# Substitutions in a minibinder against a DUF6527 family protein

The target was a DUF6527 family protein from Gammaproteobacteria.

Target sequence: MSAFVAISPVLASASEGSVAFFCKGCDAPHIIHVGQGSGERWSFNGNYERPTFSPSVLVTWSPGRVCHSFIADGRIQYLDDSFHEIAGQTVDLARWAENWEAW

Starting binder sequence: MKLRRRRKAFRALLALSFRMVEMLRRGAGSEELADLLQDELREYAKTLSIEELRELFSRAMEMAVGSFPGLSDKEEYKKEMEKAFNIVLEILKQ

Predicted starting complex, target first:
């Protein structure tokens, strides 16, 4: 499977058992491991258009520089400990192709 | 040097870097990572310098390792990825 190919308006393929979304706060893709496999796994509601993943997604760039979020019903809620300007906000997930192609 | 060539190479290296992190999580070593990289780096080395490829790989590696949630030993991942890159660079210099 080719990585970073759109599989819905807001999600892209990653490795087997993983999907990607585009985080506008970090200006970068983030990976979510779903389904069966080794390591940490997220529950996924199976809705590629309006995804819900559980539990929260914590991406650590460096000590004290994290992006922490909940993704539900196609929206991303950034928690207050996120390092970027949209911490504390809830917004629609970014459209994958538009953001990946510009990047 | 053309922006289009650098951007295309960076995107390829970023996708490979995410895949390298996945392989390392599953127990792969630097030699297996080098096998993954060789064909792509050989192709981009036709139009980009080794210095440019190292710059792009370093940025791609940092982004991939940084973007992976739940990754606790990031410096070890970077070390193995850099080792793999250097293996391929030595091959390409011949």
């Amino acid at each position: 499977m080719s990585a970073f190919v759109a599989i819905s308006p807001v999600l892209a393929s990653a490795s087997e058992g993983s999907v990607a979304f585009f985080c506008k706060g970090c200006d970068a893709p983030h990976i979510i491991h779903v389904g069966q496999g080794s390591g940490e796994r997220w529950s996924f509601n199976g809705n590629y258009e309006r995804p819900t993943f559980s539990p929260s997604v914590l991406v650590t760039w460096s000590p004290g520089r994290v992006c922490h979020s909940f993704i539900a019903d196609g929206r991303i809620q950034y928690l207050d400990d996120s390092f970027h300007e949209i911490a504390g906000q809830t917004v629609d997930l970014a459209r994958w192709a538009e953001n990946w192609e510009a990047w | 040097m053309k922006l289009r060539r650098r951007r295309k190479a960076f995107r390829a290296l970023l996708a490979l870097s995410f895949r390298m992190v996945e392989m390392l999580r599953r127990g792969a070593g630097s030699e297996e990572l080098a096998d993954l990289l060789q064909d792509e780096l050989r192709e981009y080395a036709k139009t980009l310098s080794i210095e440019e490829l190292r710059e792009l790989f370093s940025r791609a590696m940092e982004m991939a390792v940084g973007s992976f949630p739940g990754l606790s030993d990031k410096e070890e991942y970077k070390k193995e990825m850099e080792k793999a890159f250097n293996i391929v660079l030595e091959i390409l210099k011949q």

All structures and binding effects here were predicted rather than measured, and could be mistaken.

## 1. R7I and F18S

The mutant carrying R7I and F18S scored below the starting design and could not be placed reliably on the target. Both positions lay in binder helix 1, where R7 had grazed target A102 and W103, and F18 had packed against target F4 and I31. Replacing that ring with a small polar serine may have removed a hydrophobic anchor, although neither substitution was tested alone.

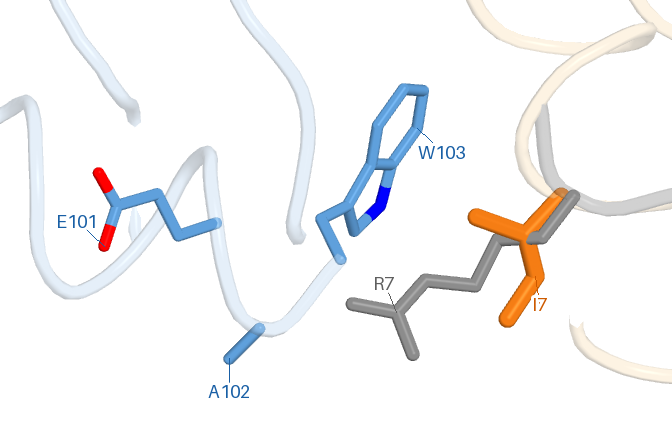
R7I overlaid on the earlier pose near target E101, A102 and W103, with the old side chain gray, the new one orange and target residues blue. Each close-up shows one of several predicted models, with close polar atoms joined by dashes; some don't hold up in repeat predictions, and the text doesn't count them.

## 2. F18W, S67N, F68L and K74A

With F18W, S67N, F68L and K74A, predicted affinity was essentially unchanged, so the starting design remained the working design. Tryptophan retained target F4 and I31 and also reached H33, suggesting room for a larger ring. N67 in helix 3 only brushed the target, loop residue L68 lost phenylalanine's faint contact with target H33, and position 74 made no lasting contact.

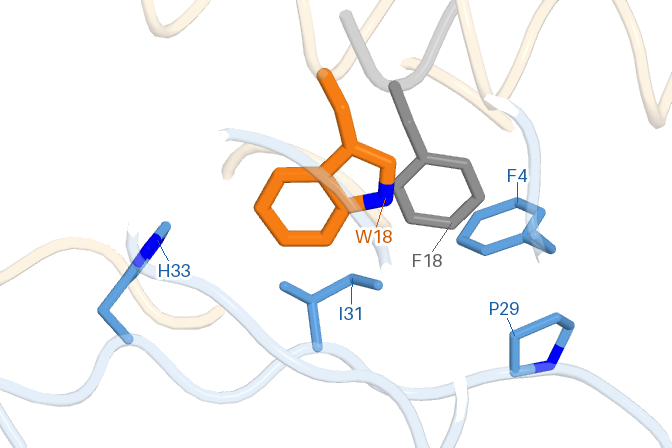
F18W beside target F4, P29, I31 and H33.

## 3. F10R, R11K and G66N

Together, F10R, R11K and G66N were favored by the calculation, giving a new working design. In helix 1, R10 packed on target W103 as phenylalanine had. K11 kept the hydrogen bond to the target W100 backbone, lost that to E101, and lay against both tryptophans. In helix 3, glycine had scarcely touched the target, whereas asparagine packed on its W61. More contact with tryptophan rings plausibly contributed, but no single substitution could be credited.

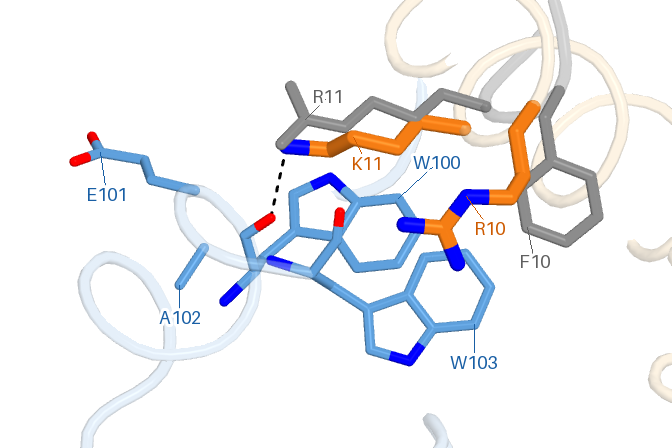
R11K and F10R beside target W100, E101, A102 and W103.

## 4. R10K

R10K scored level with the working design and was not kept. Both side chains packed on target W103, and their shared long stem and positive tip probably served equally well against the ring.

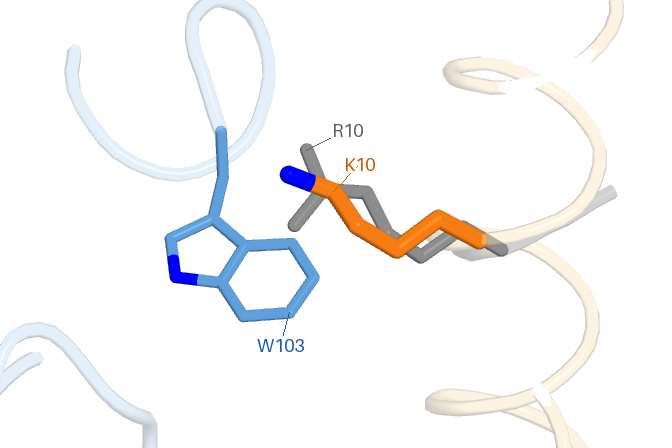
R10K beside target W103.

## 5. E22Q

E22Q was computed to be neutral and was set aside. In helix 1, glutamate had hydrogen-bonded to target S15, S18 and H33. Glutamine kept both serine bonds but lost contact with H33, suggesting that neither this contact nor the negative charge was essential.

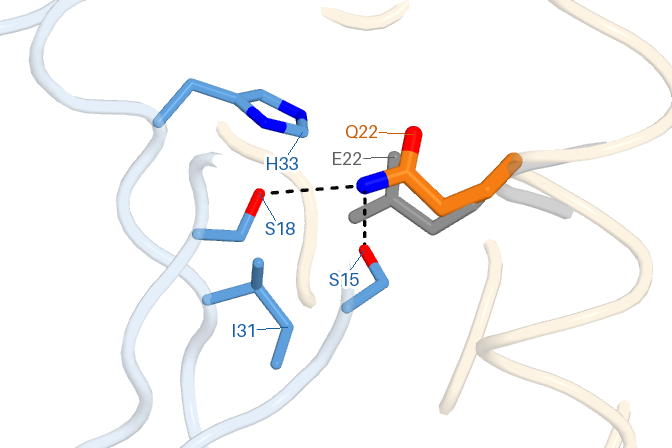
E22Q beside target S15, S18, I31 and H33.

## 6. A15Q

Predicted affinity rose with A15Q, which entered the working design. Alanine in helix 1 had touched only target F4, while the longer glutamine also packed on target W100. Spanning the two aromatic residues apparently outweighed losses elsewhere, including hydrogen bonds from binder R7 and K74 to the target backbone.

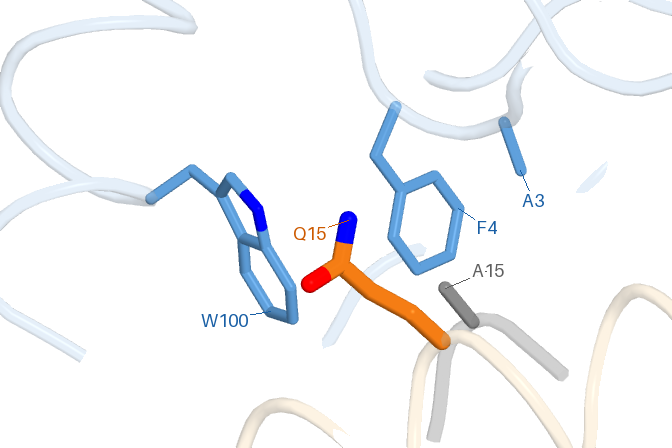
A15Q beside target A3, F4 and W100.

## 7. R10V, M63Q, N66T and F68W

The combination of R10V, M63Q, N66T and F68W was expected to hurt and was dropped. The short valine hardly reached target W103. In helix 3, M63 had packed on target A28, W61 and W103, and the more polar glutamine lost A28. T66 retained target W61, while W68 added target H33 to the existing I31 contact. Poorer packing at 10 and 63 was a possible cause.

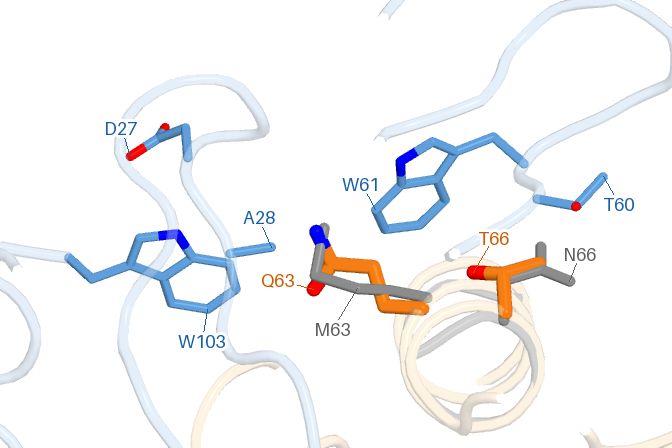
M63Q and N66T beside target D27, A28, T60, W61 and W103.

## 8. R19N, E22K, R25E and M63Q

The calculation disfavored R19N, E22K, R25E and M63Q as a set, so the working design stood. Position 19 stayed marginal, but K22 placed a positive charge near target R41, and E25 lost arginine's hydrogen bond and packing with target H33. Of methionine's three target partners, Q63 kept only W61. Charge repulsion and lost contacts could each have contributed.

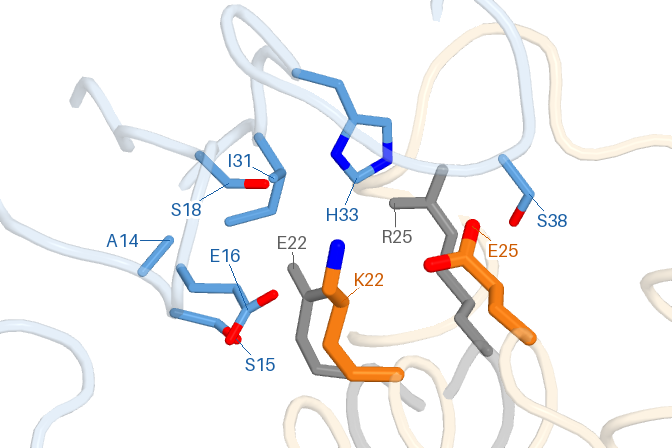
E22K and R25E beside target S15, S18, H33 and S38.

## 9. R7W, F18S, R26K and F68Y

A mutant with R7W, F18S, R26K and F68Y scored far below the working design and was discarded. No dependable pose emerged, so its contacts were unknown. Previously, R7 had hydrogen-bonded to the target A102 backbone, R26 had grazed the target, and F68 had packed on its I31. F18 had covered target F4, P29 and I31. Both mutants with serine there lacked a reliable pose, implicating F18S without isolating it.

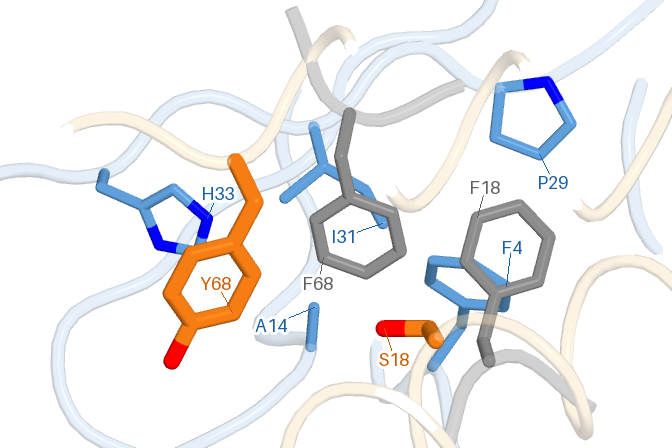
F18S and F68Y near target F4, A14, P29, I31 and H33.

## 10. E22H

E22H raised predicted affinity sharply and joined the working design. Histidine preserved glutamate's hydrogen bond and packing with target S15 and added packing on target A14. Elsewhere, binder F18 gained target W100, while R10 and K11 each lost packing on a tryptophan. Since glutamine had made no difference, removing the charge seemed insufficient; the ring's fit against this target loop was a likelier explanation.

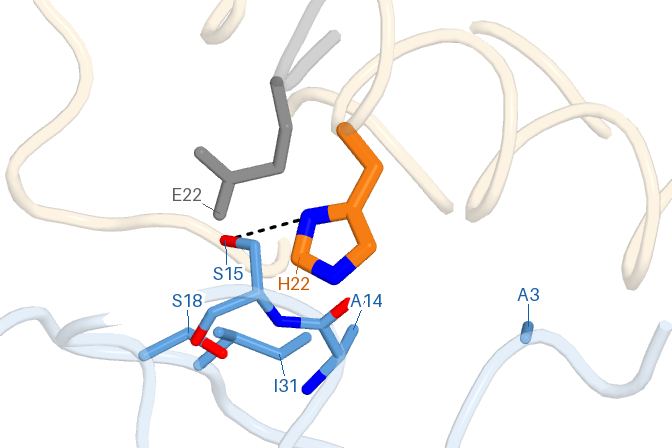
E22H beside target A14, S15, S18 and I31.

## 11. K11E and P69I

K11E with P69I was computed to be strongly unfavorable and was not retained. Lysine had hydrogen-bonded to the target W103 backbone, whereas glutamate made no persistent contact, perhaps because it could not donate that bond. In the binder loop, isoleucine kept proline's packing on target I32, W42, V57 and V59, added H30 and I31, and formed a backbone hydrogen bond with I31. Those extra contacts did not rescue the pair.

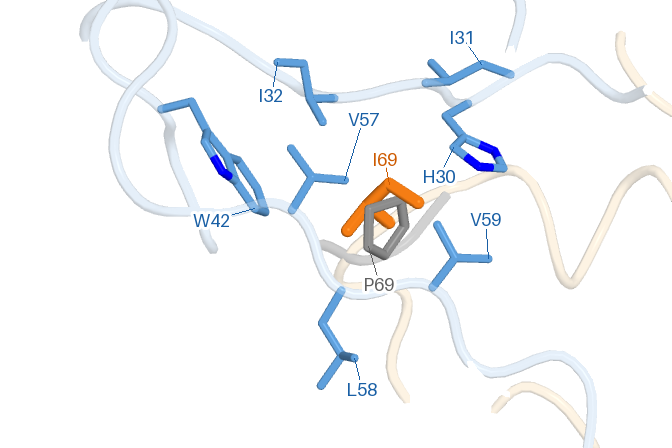
P69I beside target H30, I31, I32, W42, V57 and V59.

## 12. F68M

Predicted affinity fell steeply with F68M, so phenylalanine stayed. Its ring had packed on target I31 and H33, while methionine held only I31. Binder F18, R19 and H22 also lost contacts, although others were gained. The rigid ring may have helped seat this version of the binder; leucine had been tolerated in mutant 2, when F68 barely reached the target.

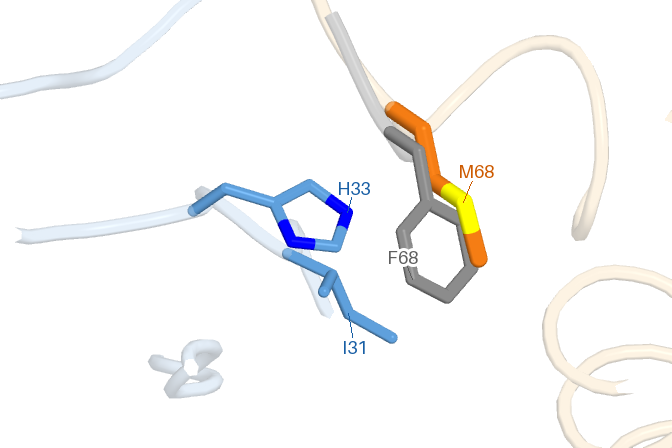
F68M beside target I31 and H33.

## 13. L16A and A84G

L16A and A84G were jointly expected to help, and both were carried forward. Neither position, in helices 1 and 4 respectively, had lasting target contact before or after. Binder R10 regained packing on target W103, but the contacts offered no clear explanation.

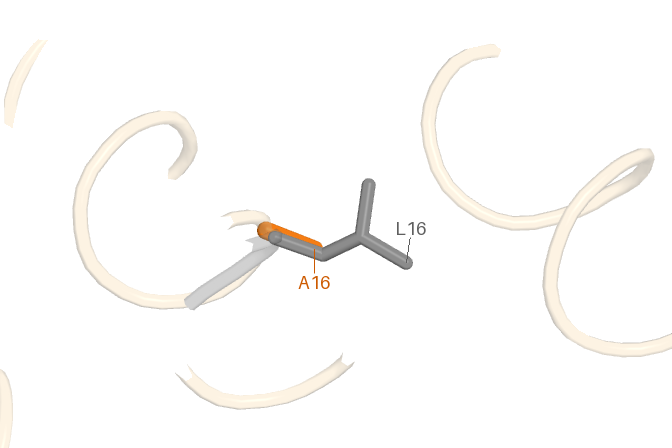
L16A, with no target residue close enough to be drawn.

## 14. F18T and K79R

The pair F18T and K79R was heavily disfavored by the calculation and left behind. Phenylalanine had packed on target A3, F4, P29, I31 and W100, whereas threonine merely skimmed F4 and I31. Position 79 in helix 4 had no stable target contact either way, so a small polar residue leaving this hydrophobic patch uncovered was the likelier cause.

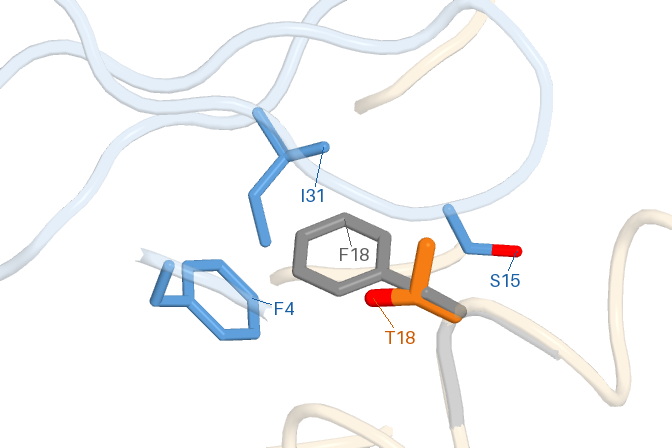
F18T near target F4, S15 and I31, with the old binder overlaid on the new pose.

## 15. R10K, R25Q and F68I

With R10K, R25Q and F68I, the mutant scored well below the working design, which was retained. K10 still packed on target W103, and R10K alone had earlier been neutral. Q25 removed a positive charge near target R41 but lost the hydrogen bond and packing with target H33. I68 still touched target I31 and H33, so any cost there may have reflected shape. The effects of 25 and 68 could not be separated.

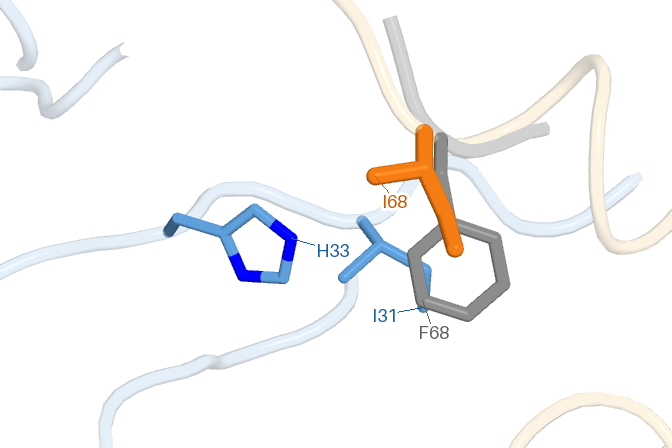
F68I beside target I31 and H33.

## 16. S67M

S67M was computed to be unfavorable and was not adopted. Serine in helix 3 had hydrogen-bonded to the target P29 backbone, and its own backbone had paired with that of target I31. Methionine exchanged both bonds for packing on target P29 and W61. Its bulk may have kept the two backbones apart.

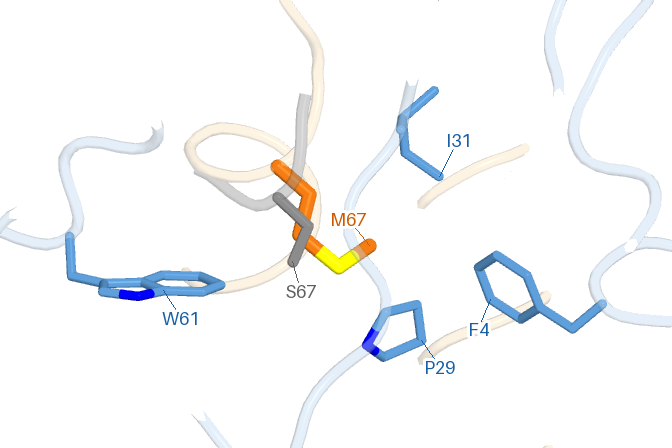
S67M beside target F4, P29, I31 and W61.

## 17. M61A

M61A lowered predicted affinity substantially, so methionine was kept. Neither residue at this helix 3 position made sustained target contact, yet contacts shifted at binder K11, Q15 and F18. Methionine may have supported the binder's own fold, though the contacts did not establish this.

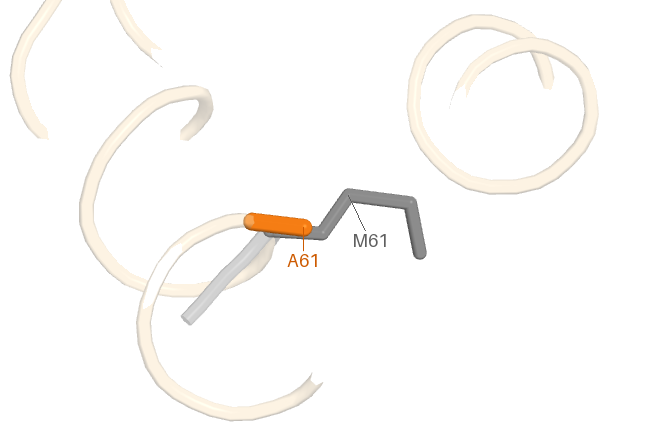
M61A, with no target residue near enough to be shown.

## 18. R10F, Q15E, F18I and P69A

The calculation favored R10F, Q15E, F18I and P69A together, and all were kept. F10 maintained packing on target W103. E15 retained glutamine's contacts and added hydrogen bonds to target S2 and W100, plausibly as an acceptor. I18 covered less than phenylalanine but still packed on target A3, F4 and I31. A69 kept only W42 of proline's target partners, but its backbone hydrogen-bonded to target I31, perhaps using the amide hydrogen that proline lacks. Individual contributions remained unresolved.

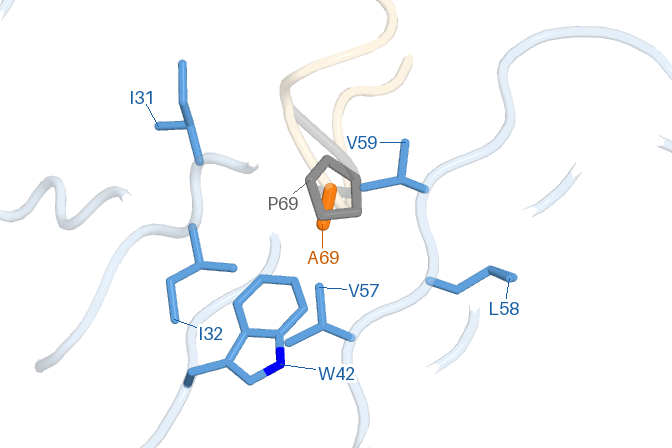
P69A beside target I31, I32, W42, V57 and V59.

## The best design

Mutant 18 was the best overall, scoring far above the start with a confidently predicted interface. Its net substitutions were R11K, A15E, L16A, F18I, E22H, G66N, P69A and A84G.

Final binder sequence: MKLRRRRKAFKALLEASIRMVHMLRRGAGSEELADLLQDELREYAKTLSIEELRELFSRAMEMAVNSFAGLSDKEEYKKEMEKGFNIVLEILKQ

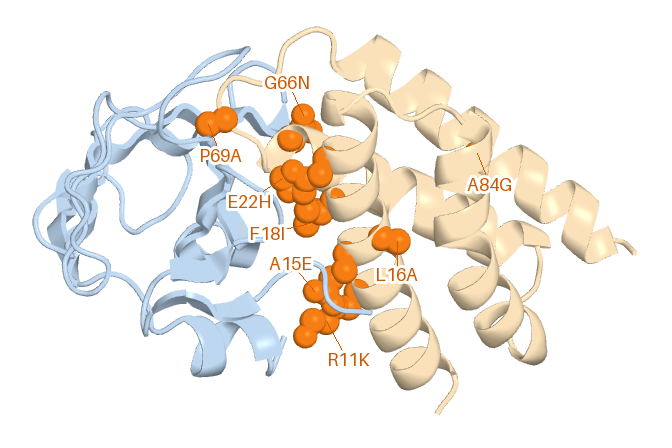
The final complex, with the target pale blue, the binder pale orange and side chains that differ from the start as orange spheres.

## What the predictions favored

Along binder helix 1, the predictions favored a sizeable hydrophobic residue at 18 against target F4 and I31, and histidine at 22 against target S15. Position 15 suited glutamine or glutamate, long enough to reach target W100. Around target W100 and W103, the better designs had an aromatic or long side chain at 10 and lysine at 11, while R25 held target H33.

In helix 3 and the following loop, they retained M63 against target A28 and W103, N66 against target W61, and F68 against target I31 and H33. Small residues at 67 and 69 accompanied backbone pairing with target I31.

The clearest substitutions to avoid were F68M, S67M and M61A, each disfavored alone. Small polar residues at 18, glutamate at 11, lysine at 22, glutamine at 63 and replacements for R25 appeared only in disfavored combinations, so the case against them was less direct.